Interviewer: What chemical problem does this site pose?

Designer: The target, a DUF982 domain-containing protein from Labrys, mixes greasy helical patches with charged side chains and exposed loop backbone. An antibody Fv must cover the former while finding polar partners for the rest. Every structure and binding outcome here comes from computation, not experiment.

Interviewer: The target sequence is: MDDKKLWSCPVRFETGLGQYRTIADTEDAIRFMASNWPTVGGEAHESAQQICIEALEGYVPADDARDAFIEACCEARIIVMSSA

The starting Fv, our first reference, numbered sequentially along each chain, is: VH: DVQLQESGPSLVKPSQTLSLTCSVTGDSVSSGGWSWIRKFPGNRLEYMGFVNYDGSTYYNPSLKSRISITRDTSKNQYYLDLNSVTTEDTATYYCANNGGKYWGQGTLVTVSA VL: DIVLTQSPATLSVTPGNSVSLSCRASQSVLFLLHWYQQKSHESPRLLIKYSNKLESGIPSRFSGSGSGTDFTLSINSVETEDFGMYFCQQRLSQPYTFGGGTKLEIK

Structure prediction before any mutation:
């Protein structure tokens, strides 16, 4: 998968009534934040978008985008499930 | 002030390897992503690939069996190798930072017998 | 690959008039679309990043709008130095493809 950087550990969360979503890369994360976000956004949401952009541009590790996405989930009250 | 400069041959014979160098000043090759883009006759632009801050690469699938992008952080340069060229590889080749703000001047490479 | 279709292929305009250039994506690229200008014998010049953000040093007569699949570059009161090629590029999904370009020429 050298054409797309996967996160070292995917993020899994419930989207509604037993429905689950798994996000495993930066492109999928930014798509989700842009079209499926449950709130108007906030500082963590905006920071996550910027960090995702930086990861897509090759300036920061993909896992930095993962960490920022998790912080945005916390801000939006999305409960992230442990994927260990 | 970031500046990029392409260098290499302007004429390459079919079946040979096209090899180009991009010299970067004003920023470190190890601090960001760096791309190769080419423009064919007829004004069509093709994104060829990049080398990431950590040395990992992405290659356009249309080129992936023939392309190699490498870097030398001690010289602050990165490189394009395109194997087994044909006349269809005749184009102006640009180096650029991955964000698209800084571009080299471009170098025309003609592939001809 | 995400295909970007630019229209029209050629746009003739008298200096002083305003124009709009279209870029359509084959699937959503969100806001991750750049606009470039390329004049004869020059390298591409970034004008607009991320759909609507004017790059530092670019005249304010240039503006961008749109999201998803439909994007517009607008030039208010075209000047003689604005003639040349204009390209869009999506930055969401690799490979980061370009549109086929619009040639802006004097009428």
């Amino acid at each position: 998968m050298d054409d797309k950087k996967l996160w070292s550990c995917p993020v899994r969360f419930e989207t509604g009534l037993g429905q689950y979503r798994t996000i495993a890369d930066t492109e999928d994360a930014i798509r989700f934040m842009a079209s499926n976000w449950p709130t108007v956004g906030g500082e963590a949401h905006e920071s996550a978008q910027q960090i995702c952009i930086e990861a897509l541009e090759g300036y920061v590790p993909a896992d930095d985008a993962r960490d920022a996405f998790i912080e945005a989930c916390c801000e939006a009250r999305i409960i992230v499930m442990s994927s260990a | 002030d970031v500046q990029l400069q392409e260098s290499g041959p302007s004429l390459v014979k079919p079946s040979q390897t096209l090899s180009l160098t991009c010299s970067v000043t004003g920023d470190s090759v190890s601090s960001g992503g760096w791309s190769w883009i080419r423009k064919f006759p007829g004004n069509r632009l093709e994104y060829m690939g990049f080398v990431n801050y950590d040395g990992s690469t992405y290659y356009n699938p249309s080129l992936k069996s023939r392309i190699s992008i490498t870097r030398d952080t001690s010289k602050n340069q990165y490189y394009l190798d395109l194997n087994s060229v044909t006349t269809e590889d005749t184009a102006t080749y640009y180096c650029a930072n991955n964000g698209g703000k800084y571009w080299g001047q471009g170098t025309l490479v003609t592939v001809s017998a | 690959d995400i295909v970007l279709t630019q229209s029209p292929a050629t746009l003739s305009v008298t200096p002083g008039n305003s124009v709009s250039l279209s870029c359509r994506a084959s699937q959503s690229v969100l806001f991750l679309l750049h606009w470039y200008q390329q004049k004869s014998h020059e390298s591409p010049r970034l004008l607009i990043k991320y759909s609507n953000k004017l790059e530092s040093g670019i005249p304010s007569r240039f503006s961008g709008s749109g999201s998803g699949t439909d994007f517009t570059l607008s030039i208010n009161s075209v000047e003689t130095e604005d003639f040349g090629m204009y390209f869009c590029q999506q930055r969401l999904s690799q490979p980061y493809t370009f549109g086929g370009g619009t040639k802006l020429e004097i009428k």

Round one makes heavy Y53F and S56D. What do the original residues touch?

Designer: Heavy Y53 lies against target Y59, V60 and P61, pairing backbones with G58, while heavy S56 hydrogen-bonds to target K5. Predicted affinity is higher, and this becomes the reference. F53 keeps those contacts, and D56 takes over the K5 salt bridge from heavy D54, though heavy N97 loses its bond to target Y59. The new charge pairing may help, but neither substitution is tested alone.

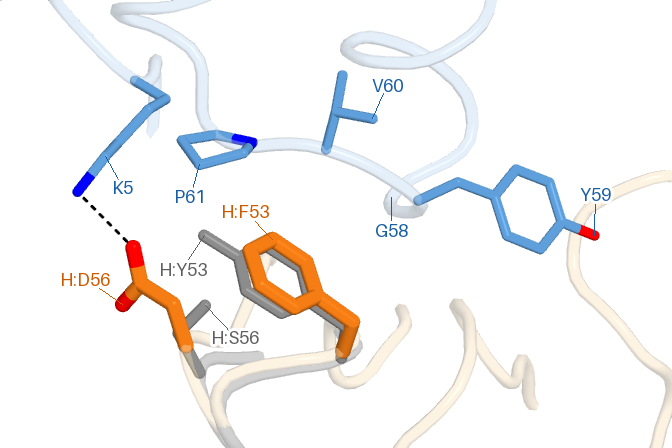
Heavy Y53F and S56D by target K5 and G58 to P61, with old side chains gray, new ones orange and target residues blue. Dashes in these pictures mark polar contacts in a single prediction; the text follows the consensus of the predictions, so the two can differ.

Interviewer: What about heavy Y59I?

Designer: That tyrosine only grazes target D3. The variant ranks about the same, so the reference stays. Isoleucine makes no lasting contact, suggesting this position contributes little.

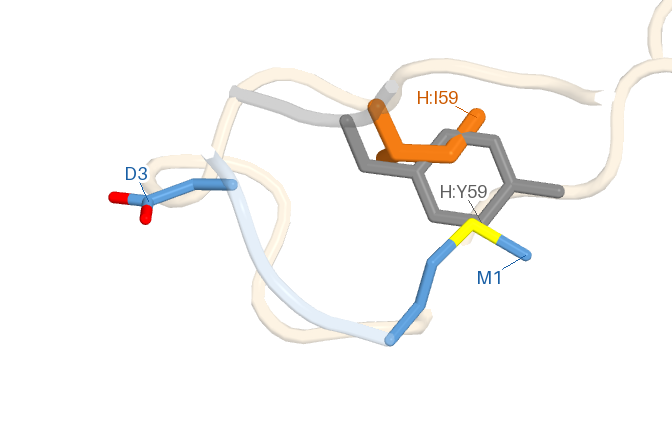
Heavy Y59I near target M1 and D3.

Interviewer: Next come heavy G32M, heavy D56G and light Q94M.

Designer: Heavy G32 brushes target G58 and Y59, heavy D56 pairs with K5, and light Q94 skims E27. Predicted affinity is far lower, with no reliable bound arrangement. Crowding at the glycine or losing the salt bridge could each be responsible.

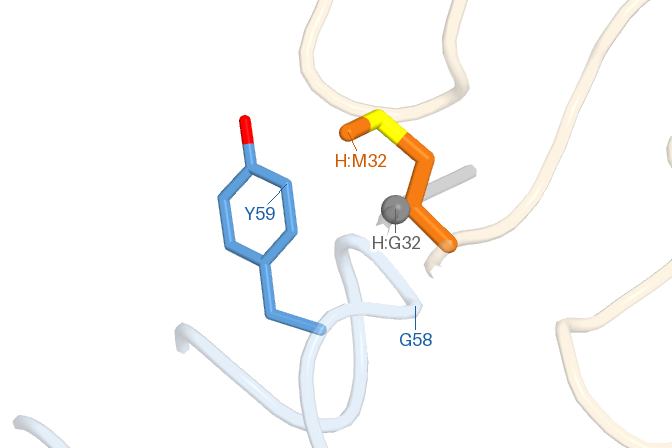
Heavy G32M beside target G58 and Y59.

Interviewer: And heavy G33N by itself?

Designer: This glycine lightly touches target E57, G58 and Y59. The design ranks worse. Asparagine bonds to the E57 backbone, but heavy N52 and F53 lose contacts with target G58, and heavy N98 stops resting against E57. The added side chain probably displaces its neighbours.

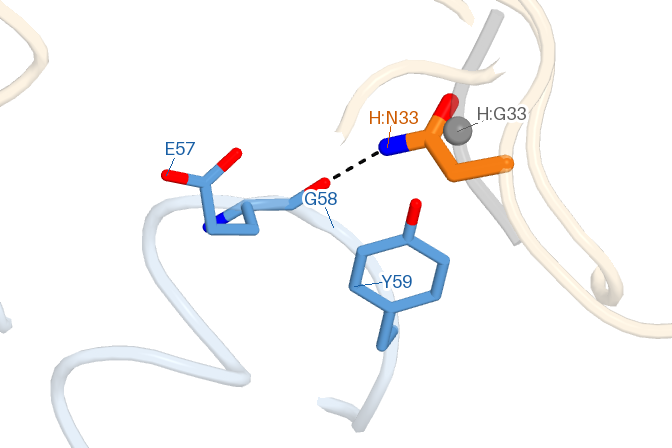
Heavy G33N beside target E57, G58 and Y59.

Interviewer: Round five combines heavy G32I, heavy D56F and light L92I.

Designer: The heavy residues again face target G58, Y59 and K5, while light L92 rests on E27 and R31. This ranks far worse, and its placement is uncertain. Phenylalanine cannot replace the charge pair, but either isoleucine might also fit poorly.

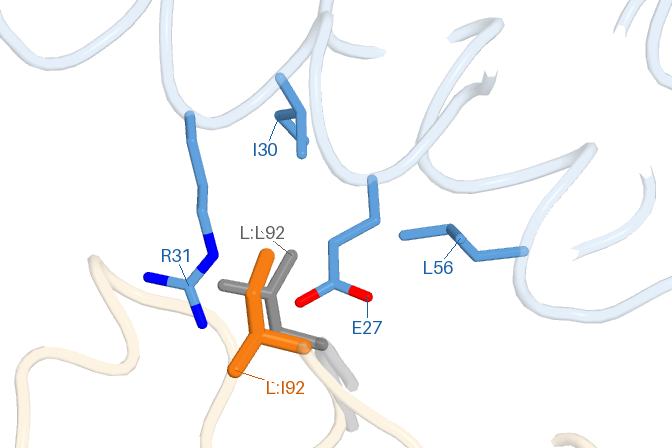
Light L92I among target E27, I30, R31 and L56.

Interviewer: How do light S28G and S93T fare?

Designer: Light S28 bonds through its backbone to target R31, and light S93 hydrogen-bonds to E27. Predicted affinity is essentially unchanged, so neither is kept. Glycine preserves the backbone bond, which needs no side chain. Threonine holds E27 and also reaches R31, without evident benefit.

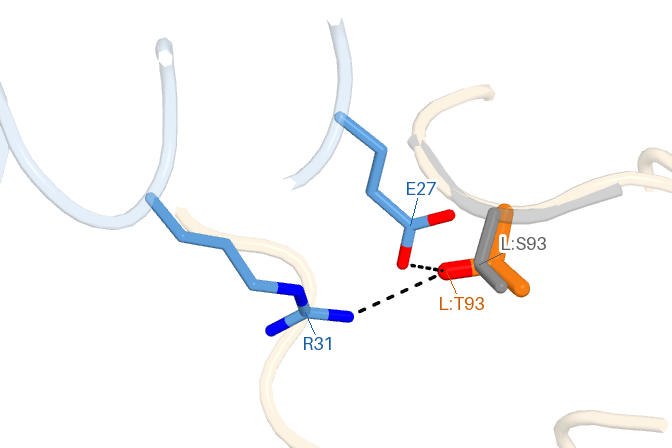
Light S93T with target E27 and R31.

Interviewer: Then light L92Y, alone?

Designer: It replaces the leucine lying against target E27 and R31. Predicted affinity is far lower, and no dependable pose emerges. This substitution alone is enough, perhaps because a long ring tipped with a hydroxyl fits badly against that helix.

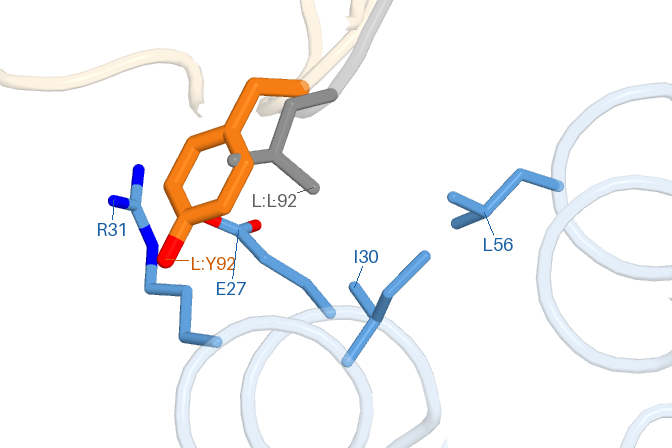
Light L92Y overlaid on the reference pose, with target E27, I30, R31 and L56.

Interviewer: What happens with heavy G32S, N52L and Y58K?

Designer: Heavy G32 borders target G58 and Y59, heavy N52 sits against G58, and heavy Y58 against D3. The combination ranks far worse and finds no settled position. Lysine might suit target D3 yet repel K5, though the cause cannot be separated out.

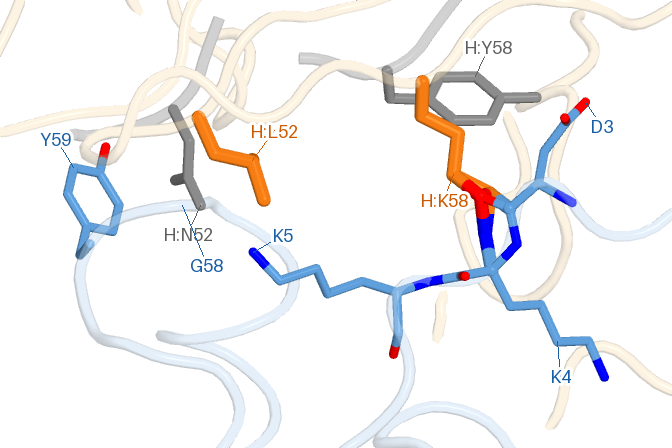
Heavy Y58K and N52L near target D3, K5, G58 and Y59.

Interviewer: Round nine pairs heavy Y59G with light L92E.

Designer: The tyrosine hardly reaches target D3, and the leucine covers E27 and R31. Predicted affinity is far lower, with the docking unresolved. Glutamate could be repelled by target E27, while glycine could loosen the heavy loop.

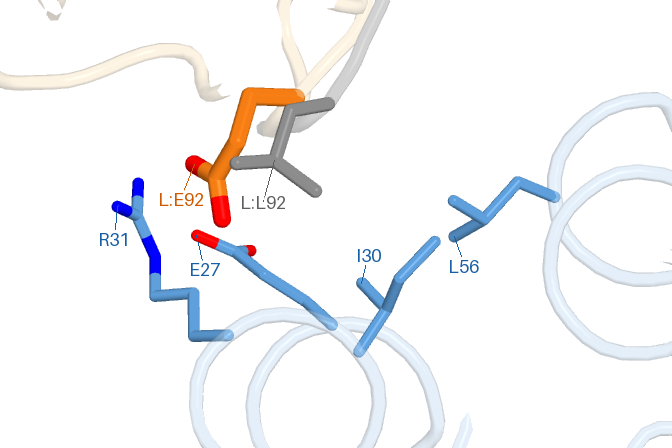
Light L92E overlaid on the reference pose, with target E27, I30, R31 and L56.

Interviewer: And heavy Y58N with light L92R?

Designer: The originals contact target D3 and the E27/R31 pair, respectively. This too ranks far worse, without a trustworthy pose. Arginine would face target R31, so either charge may meet its like here, but losing the heavy tyrosine could also matter.

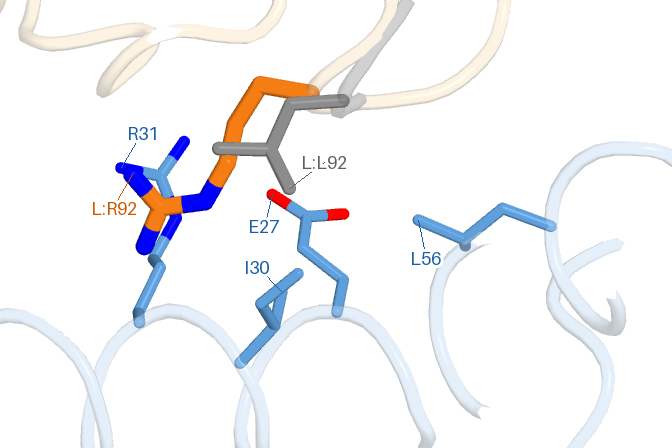
Light L92R overlaid on the reference pose, with target E27, I30, R31 and L56.

Interviewer: What of light Y50F and L92W?

Designer: Light Y50 leans on target I53 and hydrogen-bonds to E57, while light L92 meets E27 and R31. Predicted affinity is far lower, and the complex is poorly defined. Phenylalanine lacks the bonding hydroxyl, and tryptophan may be too large.

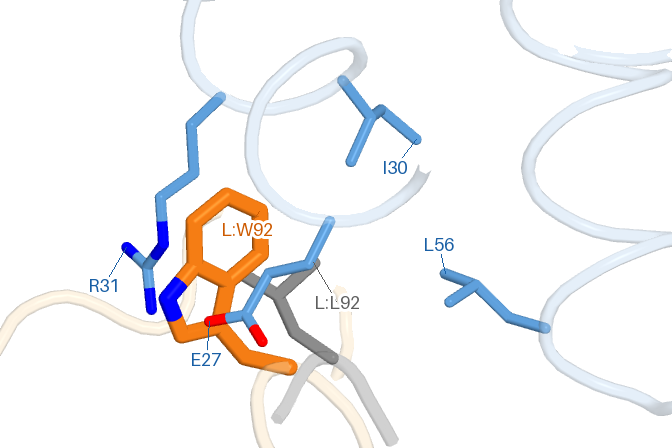
Light L92W overlaid on the reference pose, with target E27, I30, R31 and L56.

Interviewer: Round twelve brings heavy G32N and G33Q.

Designer: Both glycines skirt target G58 and Y59, with heavy G33 also near E57. The pair ranks far worse, leaving no credible binding geometry. There is probably little room for side chains so close to the target loop.

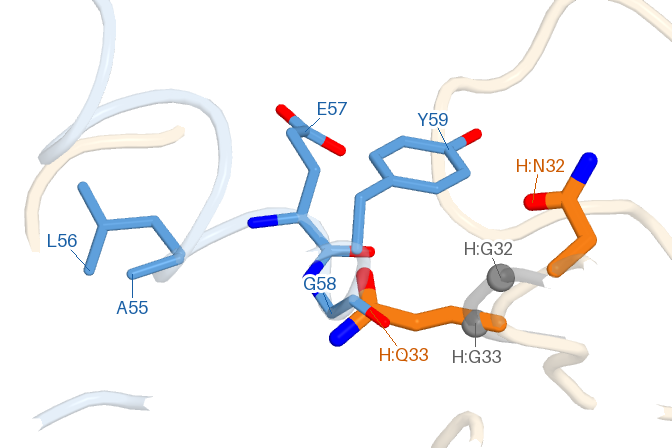
Heavy G32N and G33Q overlaid on the reference pose, with target A55 to Y59.

Interviewer: Now heavy G33R, heavy N52D and light S28V?

Designer: Heavy G33 and N52 flank target G58, and light S28 bonds to R31. Predicted affinity is far lower, with no convincing placement. Crowding by arginine would fit the earlier heavy G33N result, although the other substitutions may share the blame.

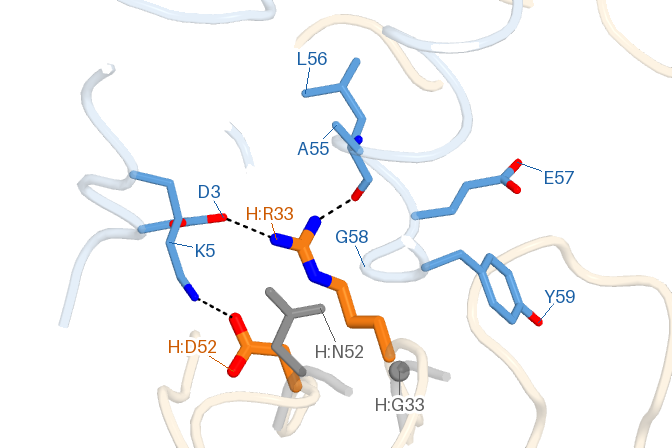
Heavy G33R and N52D near target D3, K5 and A55 to Y59.

Interviewer: What does heavy G99R do?

Designer: This CDR-H3 glycine makes only glancing contact with target E57 and Y59. The variant ranks far better and becomes the reference. Arginine forms a salt bridge with E57 and lies against Y59. Heavy G33 gains a backbone bond to target G58, although heavy N98 no longer rests against E57. This glycine apparently has space beside it, with an opposite charge within a long side chain's reach.

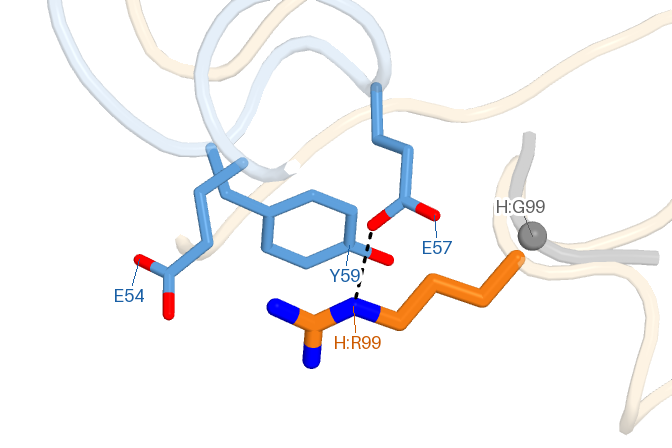
Heavy G99R with target E54, E57 and Y59.

Interviewer: Round fifteen makes light F31W, Q94N and Y96F.

Designer: Light F31 contacts target I53, light Q94 now brushes D3 and L56, and light Y96 bonds to the L56 backbone. Predicted affinity is higher, and all three join the reference. Tryptophan spreads across target I30, Q49 and I53, while N94 makes little contact and F96 gives up the hydrogen bond. Target E57 gains a salt bridge from light R91 and contact with heavy F50. Wider hydrophobic coverage plausibly helps, but the credit cannot be divided.

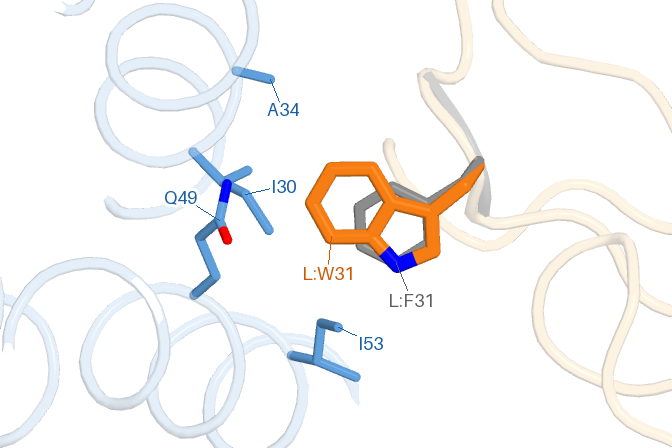
Light F31W with target I30, A34, Q49 and I53.

Interviewer: And heavy D56L with light Y50A and L92F?

Designer: Heavy D56 pairs with target K5, light Y50 engages I53 and E57, and light L92 covers E27 and R31. The design ranks worse, so the reference stands. Phenylalanine keeps the leucine's contacts and adds target I30, so a ring can be accommodated here. The new leucine and alanine lose hold of the target, however, and heavy R99 loses its salt bridge. Those losses likely outweigh the additions, including a heavy N98 backbone bond to target Y59.

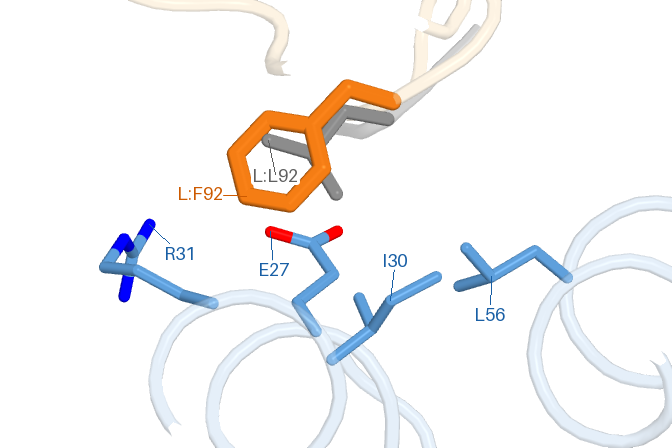
Light L92F among target E27, I30, R31 and L56.

Interviewer: Which design comes out best overall?

Designer: The one from round fifteen, carrying heavy Y53F, S56D and G99R with light F31W, Q94N and Y96F. It ranks far better than the start, and its interface is confidently predicted.

Its sequence is: VH: DVQLQESGPSLVKPSQTLSLTCSVTGDSVSSGGWSWIRKFPGNRLEYMGFVNFDGDTYYNPSLKSRISITRDTSKNQYYLDLNSVTTEDTATYYCANNRGKYWGQGTLVTVSA VL: DIVLTQSPATLSVTPGNSVSLSCRASQSVLWLLHWYQQKSHESPRLLIKYSNKLESGIPSRFSGSGSGTDFTLSINSVETEDFGMYFCQQRLSNPFTFGGGTKLEIK

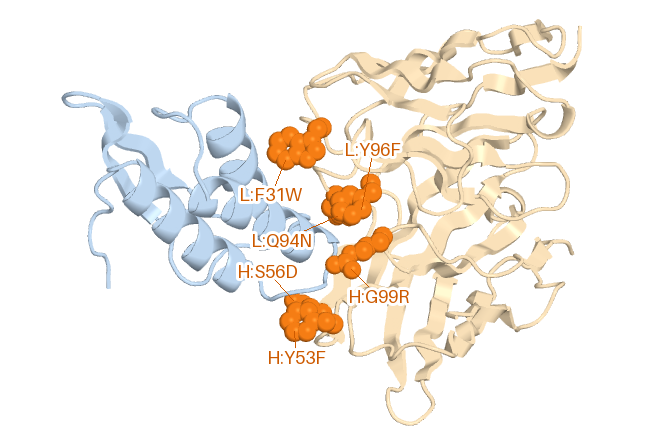
The final complex, target pale blue and binder pale orange, with substituted side chains as orange spheres.

Interviewer: So what does this target want from a binder?

Designer: The predictions favor positive charge around target E57, from heavy R99 and light R91, with the light Y50 hydroxyl alongside, and an acid at heavy 56 facing target K5. They favor an aromatic at heavy 53 against target Y59 to P61, and light L30, W31 and L32 over the helical patch around target I30 and I53. A small hydroxyl side chain at light 93 suits target E27.

They also favor keeping leucine at light 92 and glycine at heavy 32 and 33. Avoid light L92Y and heavy G33N, which each lower predicted affinity alone. Charges at light 92 and side chains at heavy 32 look risky too, though that evidence comes only from combined substitutions.